Student: Which surface of the target does this antibody Fv cover?

Tutor: The target is a DUF4162 domain-containing protein from Bacteroidota. The Fv covers strands bearing acidic and hydrophobic side chains, along with neighbouring helices and loops. All the structures and outcomes here are computed predictions, with no experimental measurement behind them.

Student: The target sequence is: MFSTHILPEVEATCDRILIINKGKIVADGTATTLRQQAQGQDIYHVRIEDGPVEEVRNRIRSLASVESVDILDAGRHRFEVISKPNIPSNRDLFNLSVQHKWVITEMIPFETKLEDIFRDLTMN

The starting Fv is: VH: EVQLQQSGAELVRPGALVKLSCKASGFDVAGYQIHWVKQRPEQGLELIGWIIAEVGLIIYDPKFQDKASITADTSSNTAYLQLSSLTSEDTAVYYCARRKGLARLYWGQGTTLTVSS VL: DIKMTQSPSSMSASLGESVTITCKASRDFDDYLSWYQQKPWKSPKTLIYYTTALKDGVPSRFSGSGSGQDYSLTISSLESDDTATYYCLQFGSYPITFGSGTKLELK

The predicted pose of the binder on its target:
Amino acid sequence: MFSTHILPEVEATCDRILIINKGKIVADGTATTLRQQAQGQDIYHVRIEDGPVEEVRNRIRSLASVESVDILDAGRHRFEVISKPNIPSNRDLFNLSVQHKWVITEMIPFETKLEDIFRDLTMN
Amino acid sequence: EVQLQQSGAELVRPGALVKLSCKASGFDVAGYQIHWVKQRPEQGLELIGWIIAEVGLIIYDPKFQDKASITADTSSNTAYLQLSSLTSEDTAVYYCARRKGLARLYWGQGTTLTVSS
Amino acid sequence: DIKMTQSPSSMSASLGESVTITCKASRDFDDYLSWYQQKPWKSPKTLIYYTTALKDGVPSRFSGSGSGQDYSLTISSLESDDTATYYCLQFGSYPITFGSGTKLELK
Repeated sequence: MFSTHILPEVEATCDRILIINKGKIVADGTATTLRQQAQGQDIYHVRIEDGPVEEVRNRIRSLASVESVDILDAGRHRFEVISKPNIPSNRDLFNLSVQHKWVITEMIPFETKLEDIFRDLTMN
Repeated sequence: EVQLQQSGAELVRPGALVKLSCKASGFDVAGYQIHWVKQRPEQGLELIGWIIAEVGLIIYDPKFQDKASITADTSSNTAYLQLSSLTSEDTAVYYCARRKGLARLYWGQGTTLTVSS
Repeated sequence: DIKMTQSPSSMSASLGESVTITCKASRDFDDYLSWYQQKPWKSPKTLIYYTTALKDGVPSRFSGSGSGQDYSLTISSLESDDTATYYCLQFGSYPITFGSGTKLELK
């Protein structure tokens, strides 16, 4: 699904990318900044067992790399961890779990890739 | 605490131009997706577009590309929605909203725009 | 764009009843769906995010379910404070899109 005919060539020839769909400008930015992502934050869905759900949430919230944490499913010990911009929290989550002898049974990263944004914008 | 404080109600004439503001507190506006949403009675919620100022990305729903201009001023931590060539169809409440995680928005309180001759 | 078809558009129900509001998506979007409650002259408030996760402070009589293209909000034991318009919103594909809304009135 990767139609990269425009992105690679434009990146090689200028610092600014202009993407046009159906005669309208739909994206305008530098190649480097557009590749970094649409939302600017790493988000993890994690399952962390062997710790009380509220204590796990509170300690994750206190991590320097974490902007927020919310419980997705208390019975399954699932959390959504939102990292601060440009600071991934996955290593801090791992180290925290080791420190408290908690067990991470699931860690799924989420990110927005440049190609996904442009695919969504062009698939009308 | 994340907050979005929108400018006050506007009463304008057809054909005019208006610029609505959305001041962020508790976060830097430049690093987050700021969405603008139009709500008319009977028409529900319509996305106008969004901006990520840090990366220079501004995206419009095609229906609003000739109506709306979305900008942000990082020094004042404020996003803006400019609407041009106003008609009665532009009478609505306009919300700004910041995305939180994968499936949430923080909403501003809304700005009522009335276009009346 | 993903079209969200919300039904019913309006409904009436009695205190203590259970109601279900549905949203059907035009294609799969990985369950990044939220439910919002909006009262007159107020901005929307999050009830449920990521299909099933209840926002802090929201009563447990609100619940969400679904996957793929079919999603539901269930409100059990209706209370007078539940009179509002309810919207679904998908975040799984750009642009984000809204359901058309369900106006709930209590008899």

How do we tell their residues apart?

Tutor: HC and LC mark the binder's heavy and light chains; residues without a prefix are the target's. Numbering runs sequentially along each chain. Each mutant is built on the running best, initially the starting Fv, and compared with it.

Student: What does HC Q33F + HC R104K + LC Y94T do?

Tutor: HC Gln33 grazes Ala38, and HC Arg104 forms salt bridges with Asp70 and Glu80. LC Tyr94 rests against Thr112 and Ile117, its backbone hydrogen bonding to Asp120. Predicted affinity decreases sharply, and no reliable pose emerges. Threonine probably cannot fill the ring's space, but any of the changes could be responsible.

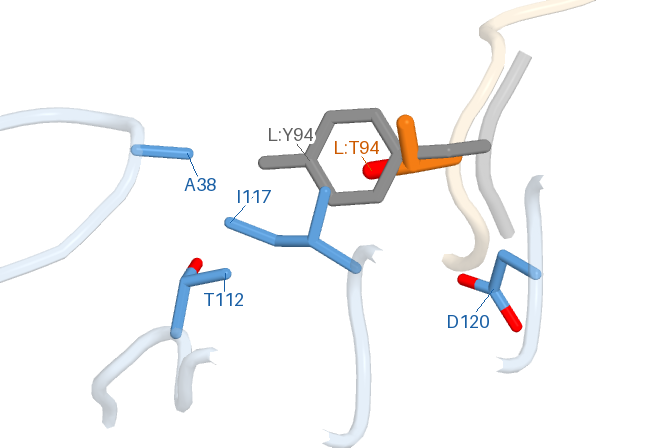
LC Y94T is overlaid on the earlier pose near target Thr112, Ile117 and Asp120, with the old side chain gray, the new one orange and target residues blue. Each close-up shows one of several predicted models, with close polar atoms joined by dashes; the discussion ignores those that don't recur across predictions.

Student: And HC Y32K + HC I59V?

Tutor: HC Tyr32 lies against Gln41 and Pro85, and HC Ile59 against Val26 and Leu121. Predicted binding is greatly reduced. The Fv cannot be placed with confidence, so lost packing is only a plausible explanation.

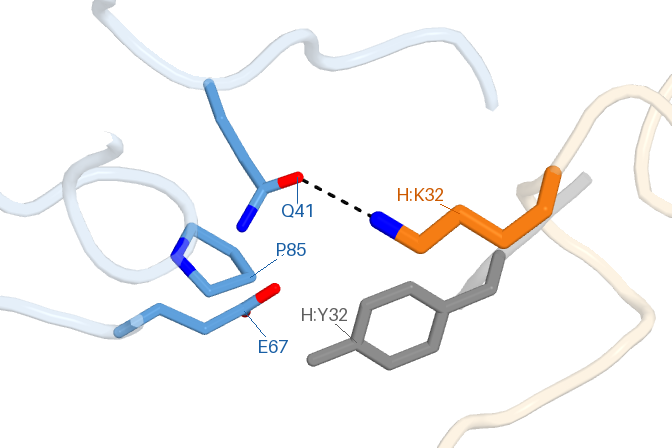
HC Y32K is shown with target Gln41, Glu67 and Pro85.

Student: What about HC G56Y + HC L57S, in CDR-H2?

Tutor: HC Gly56 has no lasting contact, while HC Leu57 touches Ala27. The pair is expected to hurt badly, and the pose is uncertain. The loop may need glycine's flexibility or a longer neighbour than serine.

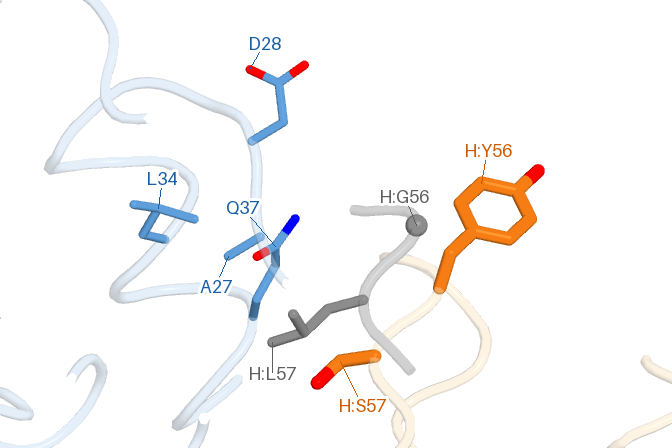
HC G56Y + HC L57S is shown with target Ala27, Asp28, Leu34 and Gln37.

Student: How does HC G56E + HC L102F + LC D56S fare?

Tutor: HC Gly56 again has no steady partner, and HC Leu102 sits on Ile43 and Phe110. LC Asp56 pairs with Arg57 but lies near the similarly charged Asp70. The predicted effect is strongly negative. Without a dependable structure, the contributions cannot be separated.

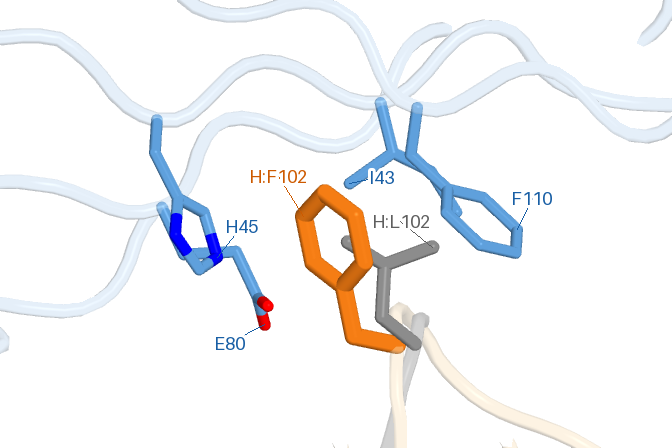
HC L102F appears beside target Ile43, His45, Glu80 and Phe110.

Student: What happens with HC Q33E + LC Y94G?

Tutor: HC Gln33 skims Ala38, while LC Tyr94 meets Thr112, Ile117 and Asp120. This mutant is predicted to destabilize the complex severely, leaving no trustworthy pose. Removing the ring is again a suspect, though the added negative charge could also matter.

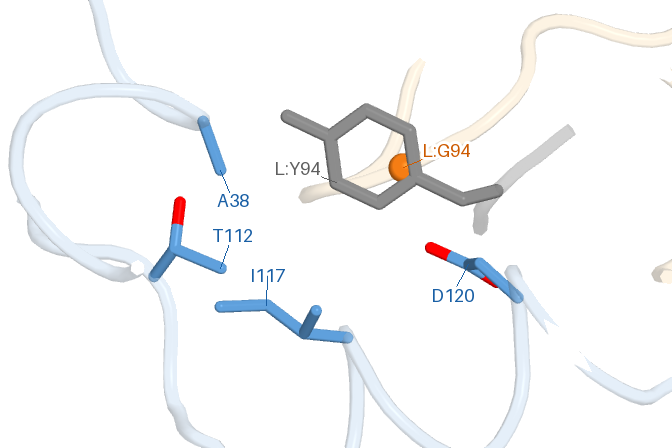
LC Y94G is shown with target Ala38, Thr112, Ile117 and Asp120.

Student: And HC G101A + HC R104F + LC S93R?

Tutor: HC Gly101 brushes Ile43 and Ile82, HC Arg104 pairs with Asp70 and Glu80, and LC Ser93 just reaches Asp120. Predicted affinity decreases steeply. No pose is convincing, but phenylalanine cannot form arginine's salt bridges, which may account for part of the loss.

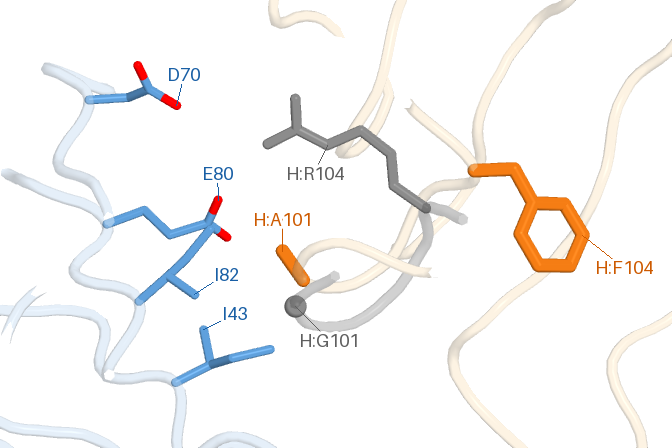
HC G101A + HC R104F is shown with target Ile43, Asp70, Glu80 and Ile82.

Student: What does HC I52K + LC P95F do?

Tutor: HC Ile52 leans on Ala38, and LC Pro95 makes no consistent contact. Predicted binding is improved, and this becomes the running best. HC Lys52 donates a hydrogen bond to the Gln36 backbone, which isoleucine's side chain cannot do, and LC Phe95 lies against Asp120.

The pose also shifts. HC Gln33 bonds to the Ala38 backbone, HC Leu57 meets Gln37, and LC Asp1 bonds with Met123, backbone to backbone. HC Tyr32 leaves Gln41 and Pro85, and HC Ile59 leaves Leu121. The gain may come from either change or from this reseating.

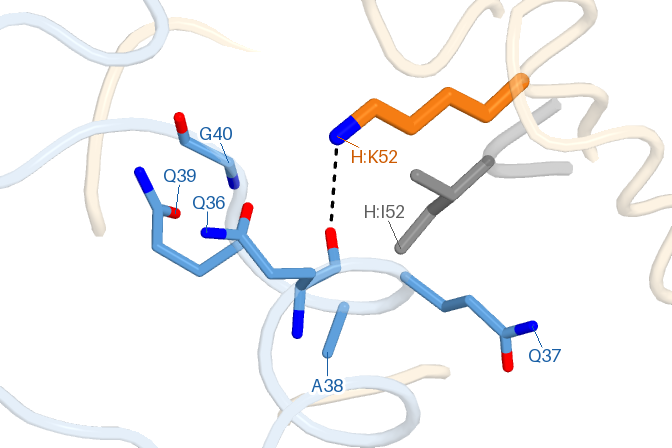
HC I52K appears beside target Gln36, Gln37 and Ala38.

Student: How about HC L102F + LC Y32R?

Tutor: Both old residues touch Phe110, and HC Leu102 also touches Ile43. Predicted affinity increases, so both changes are carried forward. HC Phe102 keeps leucine's partners and adds Gln39 and Glu111. LC Arg32 and LC Arg27 form salt bridges with Asp116, while LC Asp1 loses its bond to Met123. Better charge pairing is a plausible cause, although neither change is isolated.

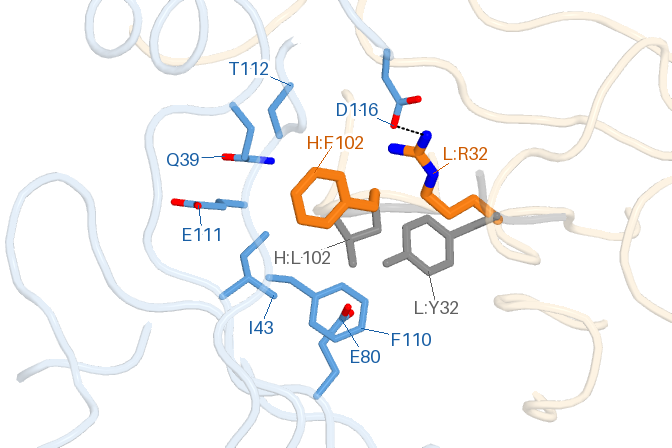
HC L102F + LC Y32R is shown with target Gln39, Ile43, Phe110, Glu111 and Asp116.

Student: What comes of LC Y49G + LC Y94H?

Tutor: The framework residue LC Tyr49 covers Leu72 and hydrogen bonds to the Ile71 backbone. LC Tyr94 now nestles among Ala38, Ile117, Asp120 and Leu121, bonding to Gln37 and, through its backbone, Asp120. The predicted effect is heavily negative, with no credible pose. The smaller replacements probably leave hydrophobic surface uncovered.

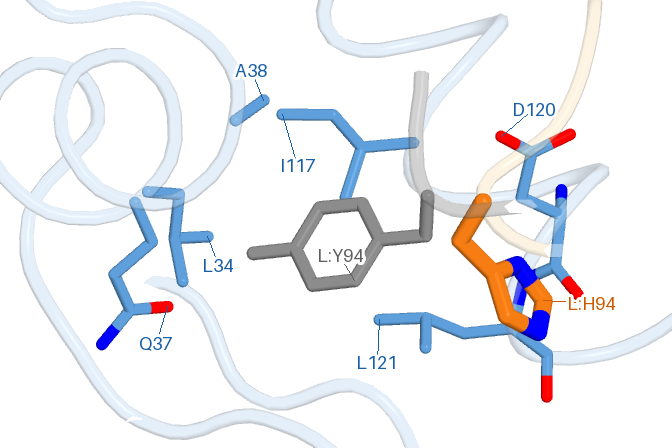
LC Y94H is overlaid on the earlier pose near target Gln37, Ile117, Asp120 and Leu121.

Student: And HC F102I + LC Y49R?

Tutor: HC Phe102 spans Gln39, Ile43, Phe110 and Glu111, while LC Tyr49 holds Ile71 and Leu72. Predicted binding is much reduced. HC Ile102 retains only Ile43 and Phe110. LC Arg49 forms salt bridges with Asp70 and Glu80, but HC Arg104 loses Glu80. The new arginine may be competing for acids that already have partners.

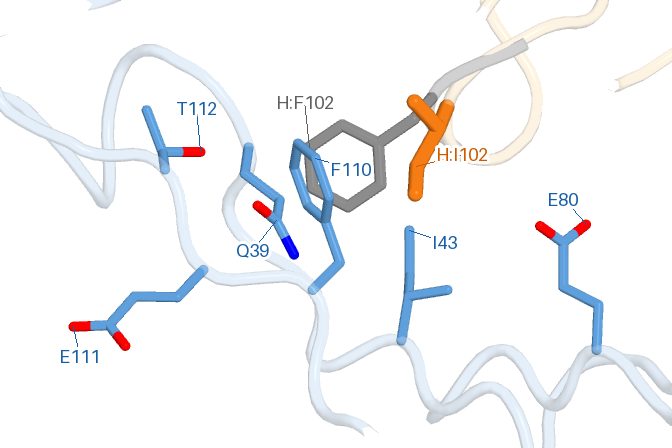
HC F102I appears beside target Gln39, Ile43, Phe110 and Glu111.

Student: What about HC K100H + LC Y49D?

Tutor: HC Lys100 pairs with Asp70 and lies along Ile82, and LC Tyr49 still meets Ile71 and Leu72. These changes are predicted to destabilize the complex greatly. HC His100 touches Glu67 and Ile82 and hydrogen bonds to Ser68, but lacks the salt bridge. LC Asp49 sits near Asp70, and HC Arg104 again loses Glu80. Removing positive charge and adding negative charge likely suits this acidic patch poorly.

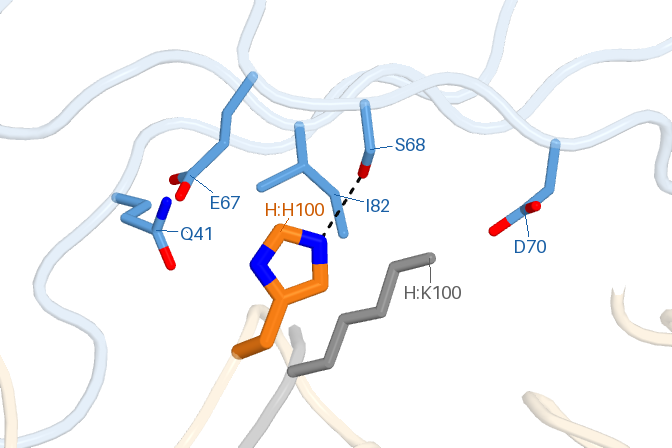
HC K100H is shown with target Glu67, Ser68, Asp70 and Ile82.

Student: How does HC L57K + HC F102L + LC T51I fare?

Tutor: HC Leu57 touches Gln37, HC Phe102 covers the patch around Ile43 and Phe110, and LC Thr51 has no steady partner. Predicted affinity increases, making this the running best. HC Lys57 stays against Gln37 and adds a hydrogen bond to the Val26 backbone. HC Gln33 and HC Lys52 also engage Gln37.

HC Leu102 keeps just Ile43 and Phe110, LC Ile51 finds no lasting contact, and LC Arg27 loses its salt bridges to Asp116 and Asp120. The network around Gln37 may outweigh those losses, but no single change can take the credit.

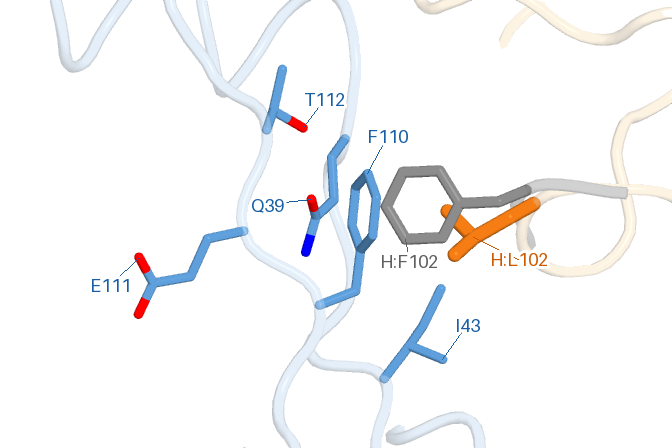
HC F102L appears beside target Gln39, Ile43 and Phe110.

Student: What happens with HC L102W + LC Y49N?

Tutor: HC Leu102 sits on Ile43 and Phe110, and LC Tyr49 on Leu72. The combination is expected to hurt considerably. HC Trp102 additionally reaches Gln39, Glu111 and Thr112, but LC Asn49 makes no stable contact, and HC Lys100 loses Asp70. Losses on the strands may outweigh the wider packing, or tryptophan may itself be too bulky.

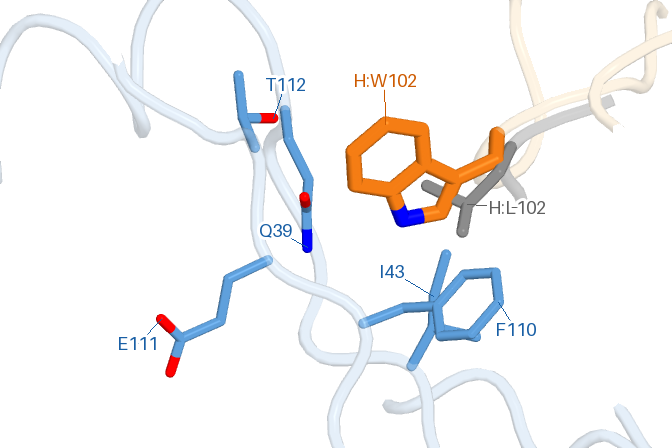
HC L102W is shown with target Gln39, Ile43, Phe110, Glu111 and Thr112.

Student: And HC L102F + LC S93G + LC I96L?

Tutor: HC Leu102 has the same partners, LC Ser93 bonds to Asp120 through its backbone, and LC Ile96 has no regular contact. Predicted binding is essentially unchanged, so the running best stays. LC Gly93 preserves the bond, which needs no side chain. HC Phe102 adds Gln39, Glu111 and Thr112, suggesting that broader contact here need not bring a gain.

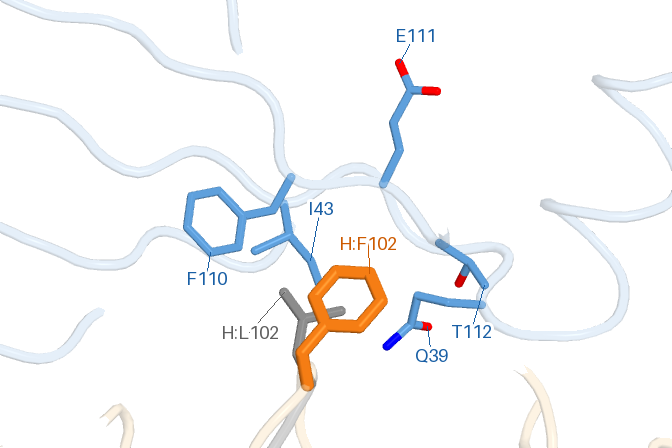
HC L102F appears beside target Gln39, Ile43, Phe110, Glu111 and Thr112.

Student: What does HC V55I + HC L102F do?

Tutor: HC Val55 rests on Gln37, and HC Leu102 on Ile43 and Phe110. The predicted effect is negative. HC Ile55 still touches Gln37 and HC Phe102 adds Gln39, but HC Lys52 and HC Lys57 lose their packing against Gln37, and LC Tyr94 loses a bond to the Leu34 backbone. The larger isoleucine may crowd its neighbours, though phenylalanine could contribute.

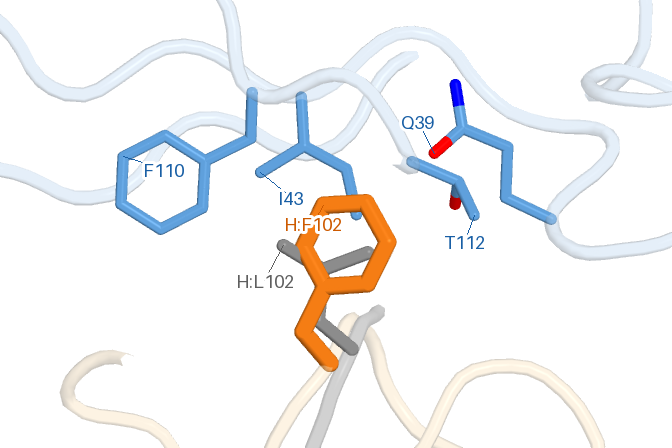
HC L102F is shown with target Gln39, Ile43, Phe110 and Thr112.

Student: Which design is best overall?

Tutor: The one carrying HC I52K + HC L57K + LC Y32R + LC T51I + LC P95F, with the original HC Leu102 restored. Its predicted binding is greatly improved over the start, and its interface is modelled with confidence.

Its sequence is: VH: EVQLQQSGAELVRPGALVKLSCKASGFDVAGYQIHWVKQRPEQGLELIGWIKAEVGKIIYDPKFQDKASITADTSSNTAYLQLSSLTSEDTAVYYCARRKGLARLYWGQGTTLTVSS VL: DIKMTQSPSSMSASLGESVTITCKASRDFDDRLSWYQQKPWKSPKTLIYYITALKDGVPSRFSGSGSGQDYSLTISSLESDDTATYYCLQFGSYFITFGSGTKLELK

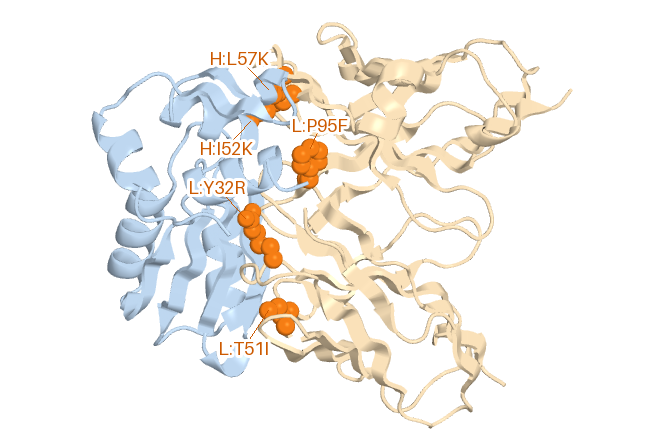
The whole final complex shows the target in pale blue and the binder in pale orange, with side chains that differ from the start as orange spheres.

Student: So what does this target want from a binder?

Tutor: The predictions favor positive CDR-H3 side chains facing the acidic strands: HC Arg98 at Glu67, HC Lys100 at Asp70, and HC Arg104 at Asp70 and Glu80. Around Gln37, they favor long hydrogen bond donors that reach the target's backbone, namely HC Gln33, HC Lys52 and HC Lys57, beside a compact HC Val55.

They also favor aromatic rings, with LC Tyr49 on Leu72, LC Tyr94 among Ala38, Ile117 and Leu121, and LC Phe95 against Asp120. A hydrophobic residue at HC position 102 suits Ile43 and Phe110, and leucine appears sufficient.

Because the changes come in groups, these preferences are inferences. Still, the predictions argue against replacing LC Tyr49, LC Tyr94 or HC Arg104, putting another acid near Asp70, or adding contacts at the cost of existing salt bridges.